Engineer: The target is elongation factor Ts from the Patescibacteria group: MEKALNQGVVESYIHSNRKVGVLLELRCETDFVARTDEFKTLAHELCLQVAALNPKKSELMGQPWIKDAAKTIKDLITEYAEKLGENIVVKRFIRYEL
The starting binder is a nanobody, numbered sequentially along its chain: QVQLVESGGGVVQPGRSLRLSCAASGSISNILTMGWYRQAPGKQRELVASINVRRNITNYADSVKGRFTISRDNSKNTMYLQMNSLKPEDTAVYYCYAKLLILYEWEPDSRYDYWGQGTQVTVSS

Predicted complex (target, then binder):
């Protein structure tokens, strides 16, 4: 049976001004990868990206990464998938702003 | 989509070597990982070795560490498994495996991993 992308984390971020909040669901193949520091770091970085630039779901993958604009978010996710040996997808996210 | 063709299997005596090849064709620009699995009679298929296509990061089952080496020839889209110091316990059908990179979740049954038909390796005195 082929593994679906049914593992992962829900990551949260509240900006320091307490006026922007993000929840983001990041999926991978195994619980082992979901528990790694690397996977959690990626989830956090994606929350920061969403908080900063307020992308639509369709826009996120093409955005330049806020910490290194030479890379897109697609490039960032690809690097982590290569490093961790599993496919990684952003399932969904929501951003609130006052 | 992706087609994988194995070659190089055969019958050898313990202590000898074999080199398996896996040629990949089709829609191969997005392969994340390639590798070798094996299945002995009455046993479950198990990972032998894998390699990340772009970063060349390798991984080996403990039972083959130090004896087997996985490698790729990027110019020919071919993966190899050099199997040294073969033991009777290495007897199995060896399958080439490829996993495609997926960036978006679409259909639950979207195919992202592919298998070859297998090549028999028999280590017998």
């Amino acid at each position: 049976m082929e593994k679906a992308l049914n593992q992962g984390v829900v990551e949260s971020y509240i900006h320091s001004n307490r006026k922007v909040g993000v929840l983001l669901e990041l999926r991978c193949e195994t619980d082992f990868v979901a528990r790694t520091d690397e996977f959690k770091t990626l989830a956090h970085e994606l929350c920061l990206q969403v908080a900063a630039l307020n992308p639509k779901k369709s826009e996120l993958m093409g955005q330049p990464w806020i910490k290194d604009a030479a890379k897109t978010i697609k490039d960032l996710i690809t690097e982590y998938a290569e490093k961790l040996g599993e496919n990684i997808v952003v399932k969904r996210f929501i951003r609130y702003e006052l | 989509q992706v087609q994988l063709v194995e070659s190089g299997g055969g019958v050898v005596q313990p202590g000898r070597s074999l080199r398996l090849s896996c040629a990949a064709s089709g829609s191969i620009s997005n392969i994340l990982t390639m590798g070798w699995y094996r299945q002995a009679p009455g046993k479950q298929r198990e990972l032998v070795a894998s390699i990340n296509v772009r970063r060349n990061i390798t991984n080996y089952a403990d039972s083959v560490k130090g004896r087997f080496t996985i490698s790729r020839d990027n110019s020919k889209n071919t993966m190899y498994l050099q199997m040294n110091s073969l033991k009777p316990e290495d007897t199995a059908v060896y399958y080439c495996y490829a996993k495609l990179l997926i960036l978006y979740e679409w259909e639950p049954d979207s195919r992202y991993d592919y298998w070859g038909q297998g090549t028999q390796v028999t280590v017998s005195s």
Where do they meet?

Analyst: The binder's CDR1 and CDR2 face a target helix bearing T78, A81 and E82. CDR3 runs along the target's G85–N87 loop and reaches E29, M61 and K91. All structures and outcomes here are computed, not measured.

Engineer: Will N to R at position 52 let the binder engage the target more strongly?

Analyst: No, about as strongly, by prediction. This CDR2 residue trades packing and a hydrogen bond at target E82 for contacts with K83 and G85, apparently an even exchange. N52 stays.

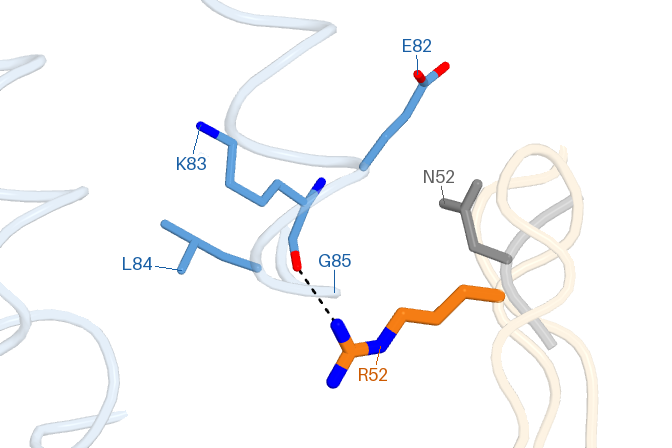
N to R at position 52 near target E82, K83 and G85, with the old side chain gray, the new orange and target residues blue. Throughout, dashed lines are the polar contacts of just the one model drawn; a bond that most other predictions lack is treated as absent in the text.

Engineer: Does V to G at position 53, with D to G at 109, enhance binding?

Analyst: Yes, predicted binding improves, and this becomes the working design. Neither original residue holds the target steadily, and G53 only grazes target E82. Binder L32 gains packing on target N87, and binder E105 a salt bridge to target K57. Glycine may let the loops settle differently, but neither replacement can be credited alone.

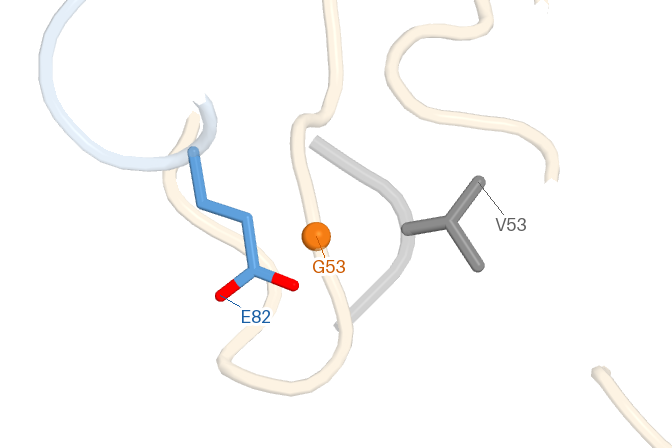
V to G at position 53, with target E82.

Engineer: What's the verdict on L to N at position 32?

Analyst: Unfavorable: far weaker predicted binding. In CDR1, leucine rests against target A81, E82, E86 and N87. Asparagine yields no reliable pose, so the need for a nonpolar side chain is only an inference.

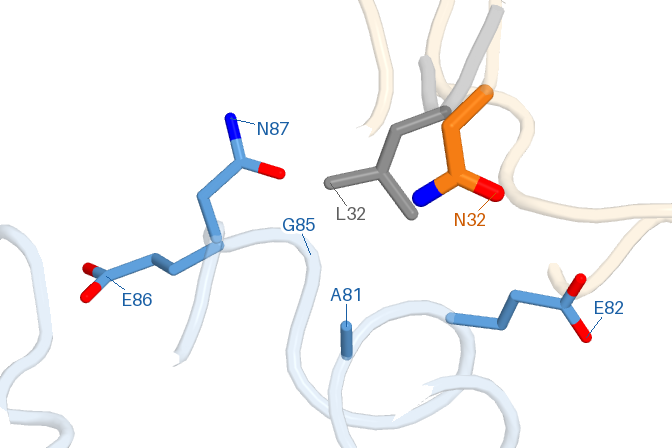
L to N at position 32, with target A81, E82, E86 and N87.

Engineer: Up, down, or flat after K to R at position 99?

Analyst: Predicted binding goes down. Like lysine, arginine in this CDR3 position forms a salt bridge with target E29 and a hydrogen bond to the G85 backbone. It also approaches the target's positive K3. Its broader tip may fit less well, though the contacts don't settle that.

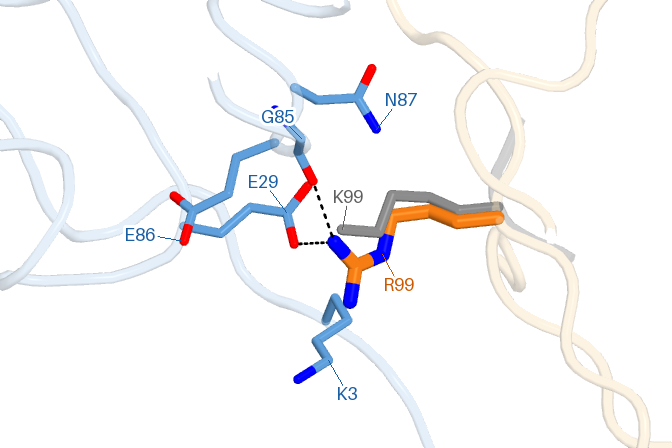
K to R at position 99, with target K3, E29 and G85.

Engineer: Will K to H at position 99 strengthen the hold?

Analyst: No, the modelled hold is far weaker. Histidine makes a hydrogen bond to target E29 but loses the salt bridge and the G85 bond. Being shorter and mostly uncharged, it probably cannot serve both partners.

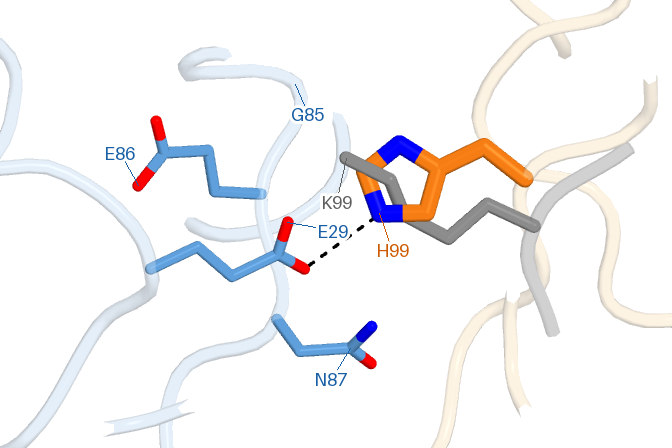
K to H at position 99, with target E29 and G85.

Engineer: Does L to H at position 32, with I to Y at 57, enhance binding?

Analyst: No, expected binding falls sharply. Originally L32 is well packed, while I57 in CDR2 only skims target E82 and K83. The candidate has no trustworthy pose, and either replacement could be responsible.

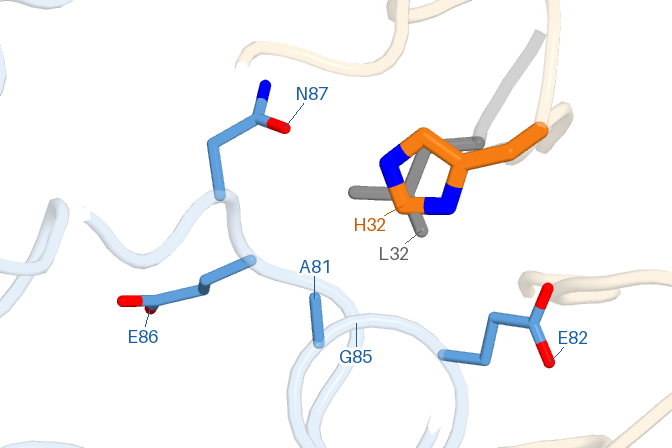
L to H at position 32, with target A81, E82, E86 and N87.

Engineer: What's the verdict on R to S at position 55?

Analyst: Favorable: stronger predicted binding, and a new working design. Arginine merely brushes target E79, whereas serine forms hydrogen bonds to E82 through both backbone and side chain. Binder R54 gains a salt bridge to target D75 and packing on T78. A small hydroxyl seems to seat CDR2 better against this acidic helix.

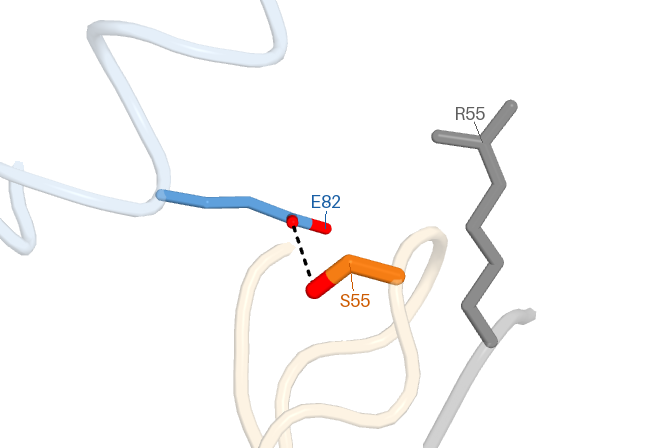
R to S at position 55, with target E82 and the old binder laid onto the new pose.

Engineer: Up, down, or flat after G to R at position 53?

Analyst: Down, in the prediction. Arginine touches target E82 as faintly as glycine does, while binder L32 loses its packing on target E86 and N87. The added bulk may disturb neighboring CDR1.

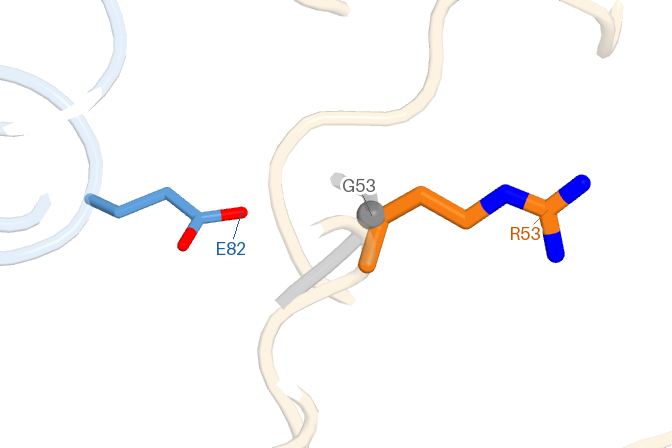
G to R at position 53, with target E82.

Engineer: Will K to Q at position 99, with R to K at 111, tighten the interaction?

Analyst: No, it is predicted to be much weaker. Glutamine reduces the salt bridge with target E29 to a hydrogen bond and loses G85. Position 111, in CDR3, makes no lasting contact either way. The missing charge is the suspect, but this pair cannot establish it.

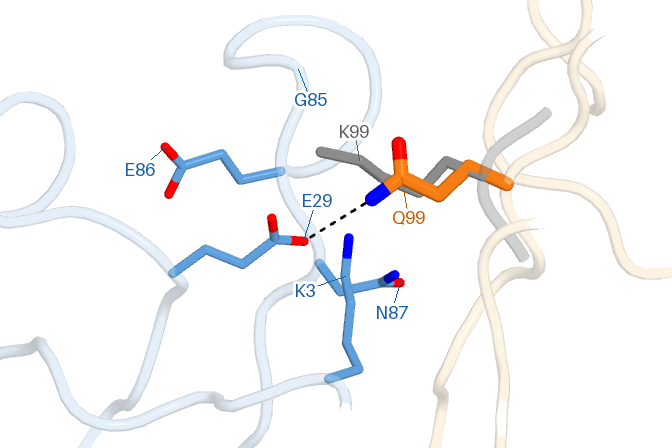
K to Q at position 99, with target E29 and G85.

Engineer: Does S to W at position 110 enhance binding?

Analyst: No, computed binding is essentially unaltered, so serine stays. Neither side chain engages the target steadily. Binder K99 comes near target K3 at no evident cost, so that repulsion alone may not explain the result for arginine at 99.

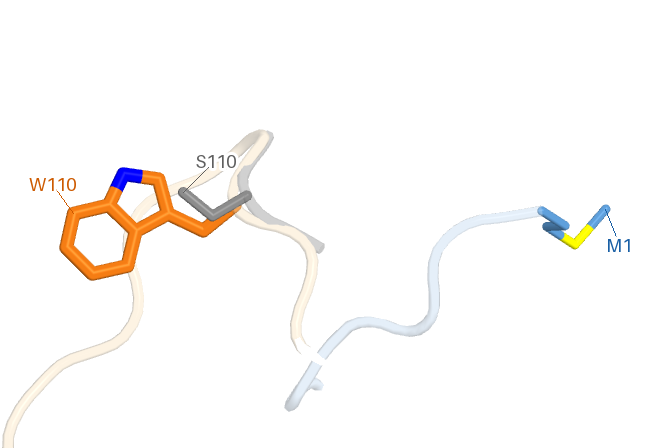
S to W at position 110, with target M1.

Engineer: What's the verdict on R to Y at position 54, with Y to R at 104?

Analyst: Unfavorable: weaker modelled binding. Y54 lies against target T78, E79 and E82 but gives up the D75 salt bridge. In CDR3, Y104 packs against target M61, which arginine hardly reaches. Either loss could matter.

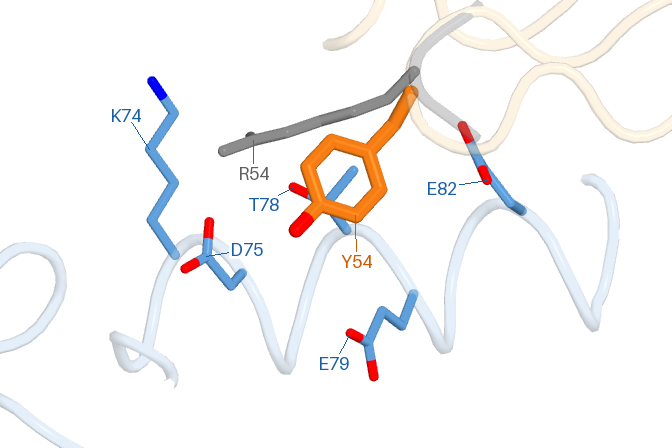
R to Y at position 54, with target D75, T78, E79 and E82.

Engineer: Up, down, or flat after R to K at position 111 alone?

Analyst: Flat, by prediction, so arginine stays. Lysine adds packing on target E2 without clear benefit. This points to glutamine at 99 as the cause of the earlier pair's large drop.

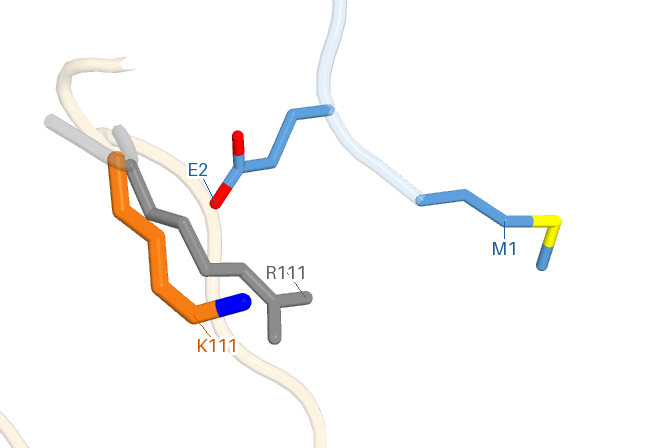
R to K at position 111, with target M1 and E2.

Engineer: Will I to D at position 102 let the binder engage more strongly?

Analyst: No, less strongly, as modelled. This CDR3 residue keeps its backbone hydrogen bond to target N87, but both it and binder L32 stop packing there. A short, charged side chain probably covers this surface poorly.

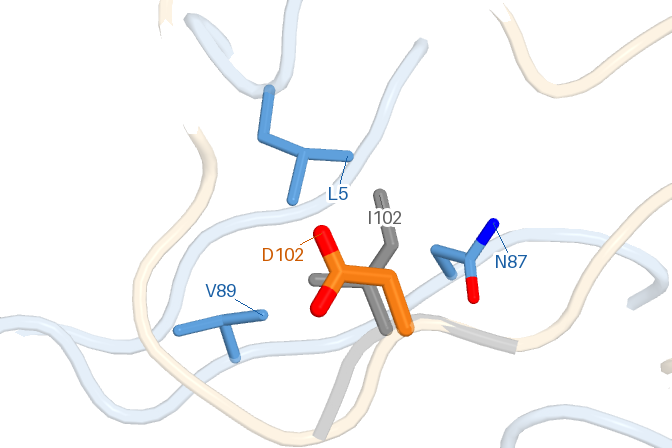
I to D at position 102, with target L5, N87 and V89.

Engineer: Does W to M at position 106 enhance binding?

Analyst: No, predicted binding barely changes, and tryptophan stays. Methionine loses this CDR3 position's packing on target L5 and V89. Binder L101 gains packing on target T78, which may compensate.

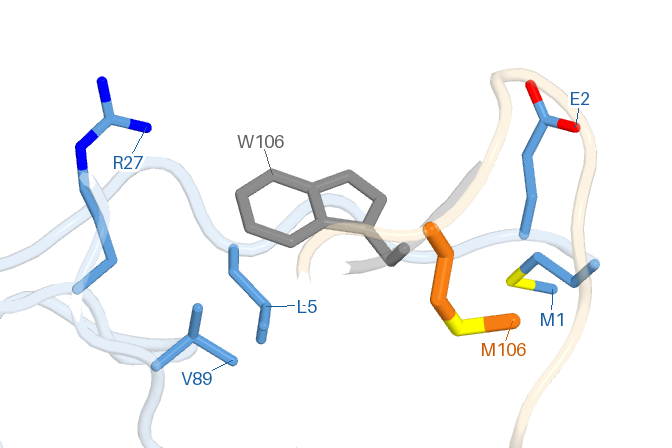
W to M at position 106, with target L5 and V89.

Engineer: What's the verdict on R to S at position 111?

Analyst: Indifferent: no real change is predicted, and arginine remains. Neither residue has a stable target contact, so the position appears tolerant.

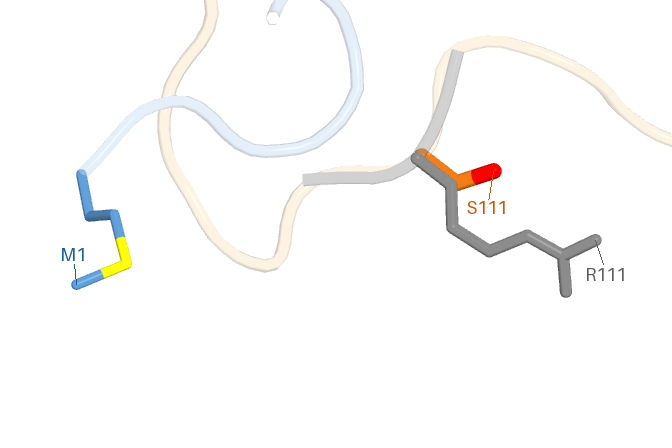
R to S at position 111, with target M1.

Engineer: Up, down, or flat after P to I at position 108?

Analyst: Predicted binding goes up, making this the working design. Proline makes no steady contact, but isoleucine packs against target L5, V89 and K91, while binder W106 leaves L5. A branched hydrocarbon in this part of CDR3 plausibly suits that largely nonpolar patch.

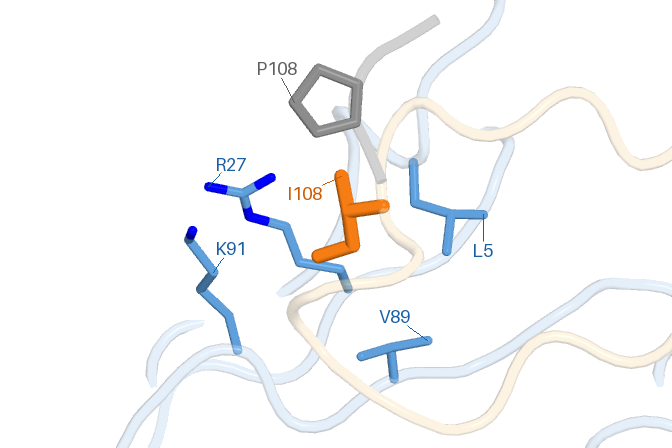
P to I at position 108, with target L5, V89 and K91 and the old binder laid onto the new pose.

Engineer: Will K to Y at position 99 strengthen the hold?

Analyst: No, a far weaker hold is expected, with no dependable pose. Tyrosine presumably cannot reproduce lysine's pairing with target E29 and bond to G85, though the contacts are too uncertain to say.

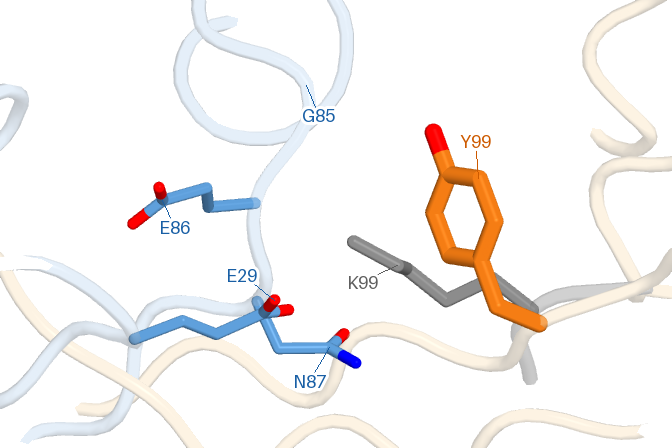
K to Y at position 99, with target E29 and G85 and the variant laid onto the earlier design's pose.

Engineer: Does S to V at position 55, with G to D at 109, enhance binding?

Analyst: No, it reduces predicted binding. Valine loses serine's hydrogen bonds to target E82. Binder N52 and G53 also lose their E82 contacts, and R54 its salt bridge to target D75. Position 109 stays out of steady contact. The missing hydroxyl is a plausible cause, but the replacements aren't separated.

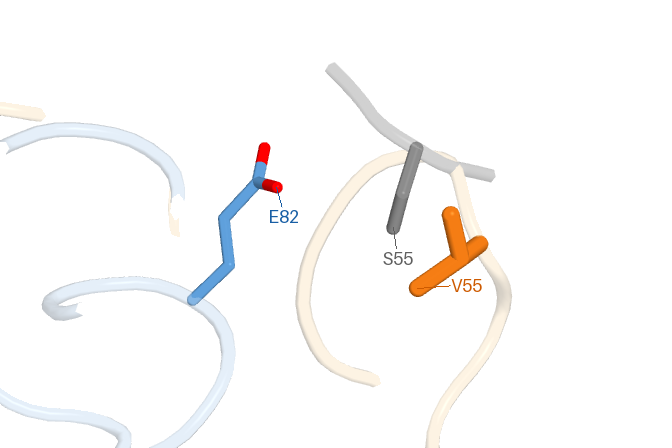
S to V at position 55, with target E82.

Engineer: What's the verdict on I to N at position 102?

Analyst: Unfavorable: much weaker predicted binding. Isoleucine now packs against target L5, N87 and V89, while asparagine keeps only the N87 contacts. As with aspartate, a polar group seems a poor substitute for hydrocarbon here.

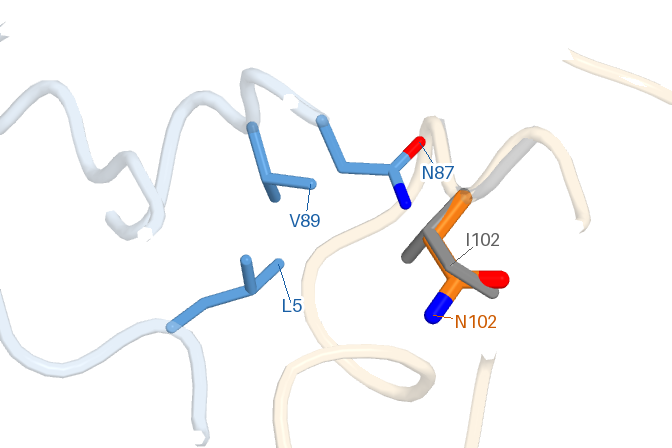
I to N at position 102, with target L5, N87 and V89.

Engineer: Which design comes out best overall?

Analyst: The one carrying V to G at position 53, R to S at 55, P to I at 108 and D to G at 109. Its interface is confidently modelled, and it is predicted to bind far better than the start: QVQLVESGGGVVQPGRSLRLSCAASGSISNILTMGWYRQAPGKQRELVASINGRSNITNYADSVKGRFTISRDNSKNTMYLQMNSLKPEDTAVYYCYAKLLILYEWEIGSRYDYWGQGTQVTVSS

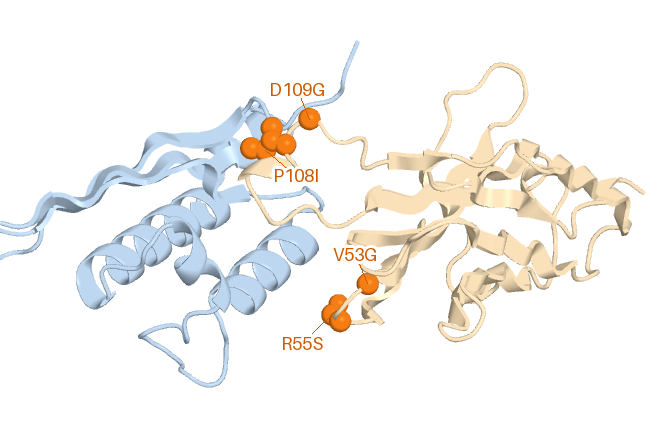
The final complex, with the target pale blue, the binder pale orange and side chains differing from the start as orange spheres.

Engineer: What does this target want from a binder?

Analyst: The predictions favor lysine at 99, linking target E29 and G85; even arginine falls short. They favor nonpolar side chains at binder positions 32, 102 and 108, with leucine against the target's helix and loop and the isoleucines covering its L5 and V89. In CDR2 they favor glycine at 53 and serine at 55, beside target E82. Binder R54 against target D75, and Y104 against target M61, look worth keeping, though they are only changed together. Positions 106, 110 and 111 tolerate the replacements tried. The predictions argue against polar residues at 32 or 102, arginine at 53, and giving up the lysine at 99.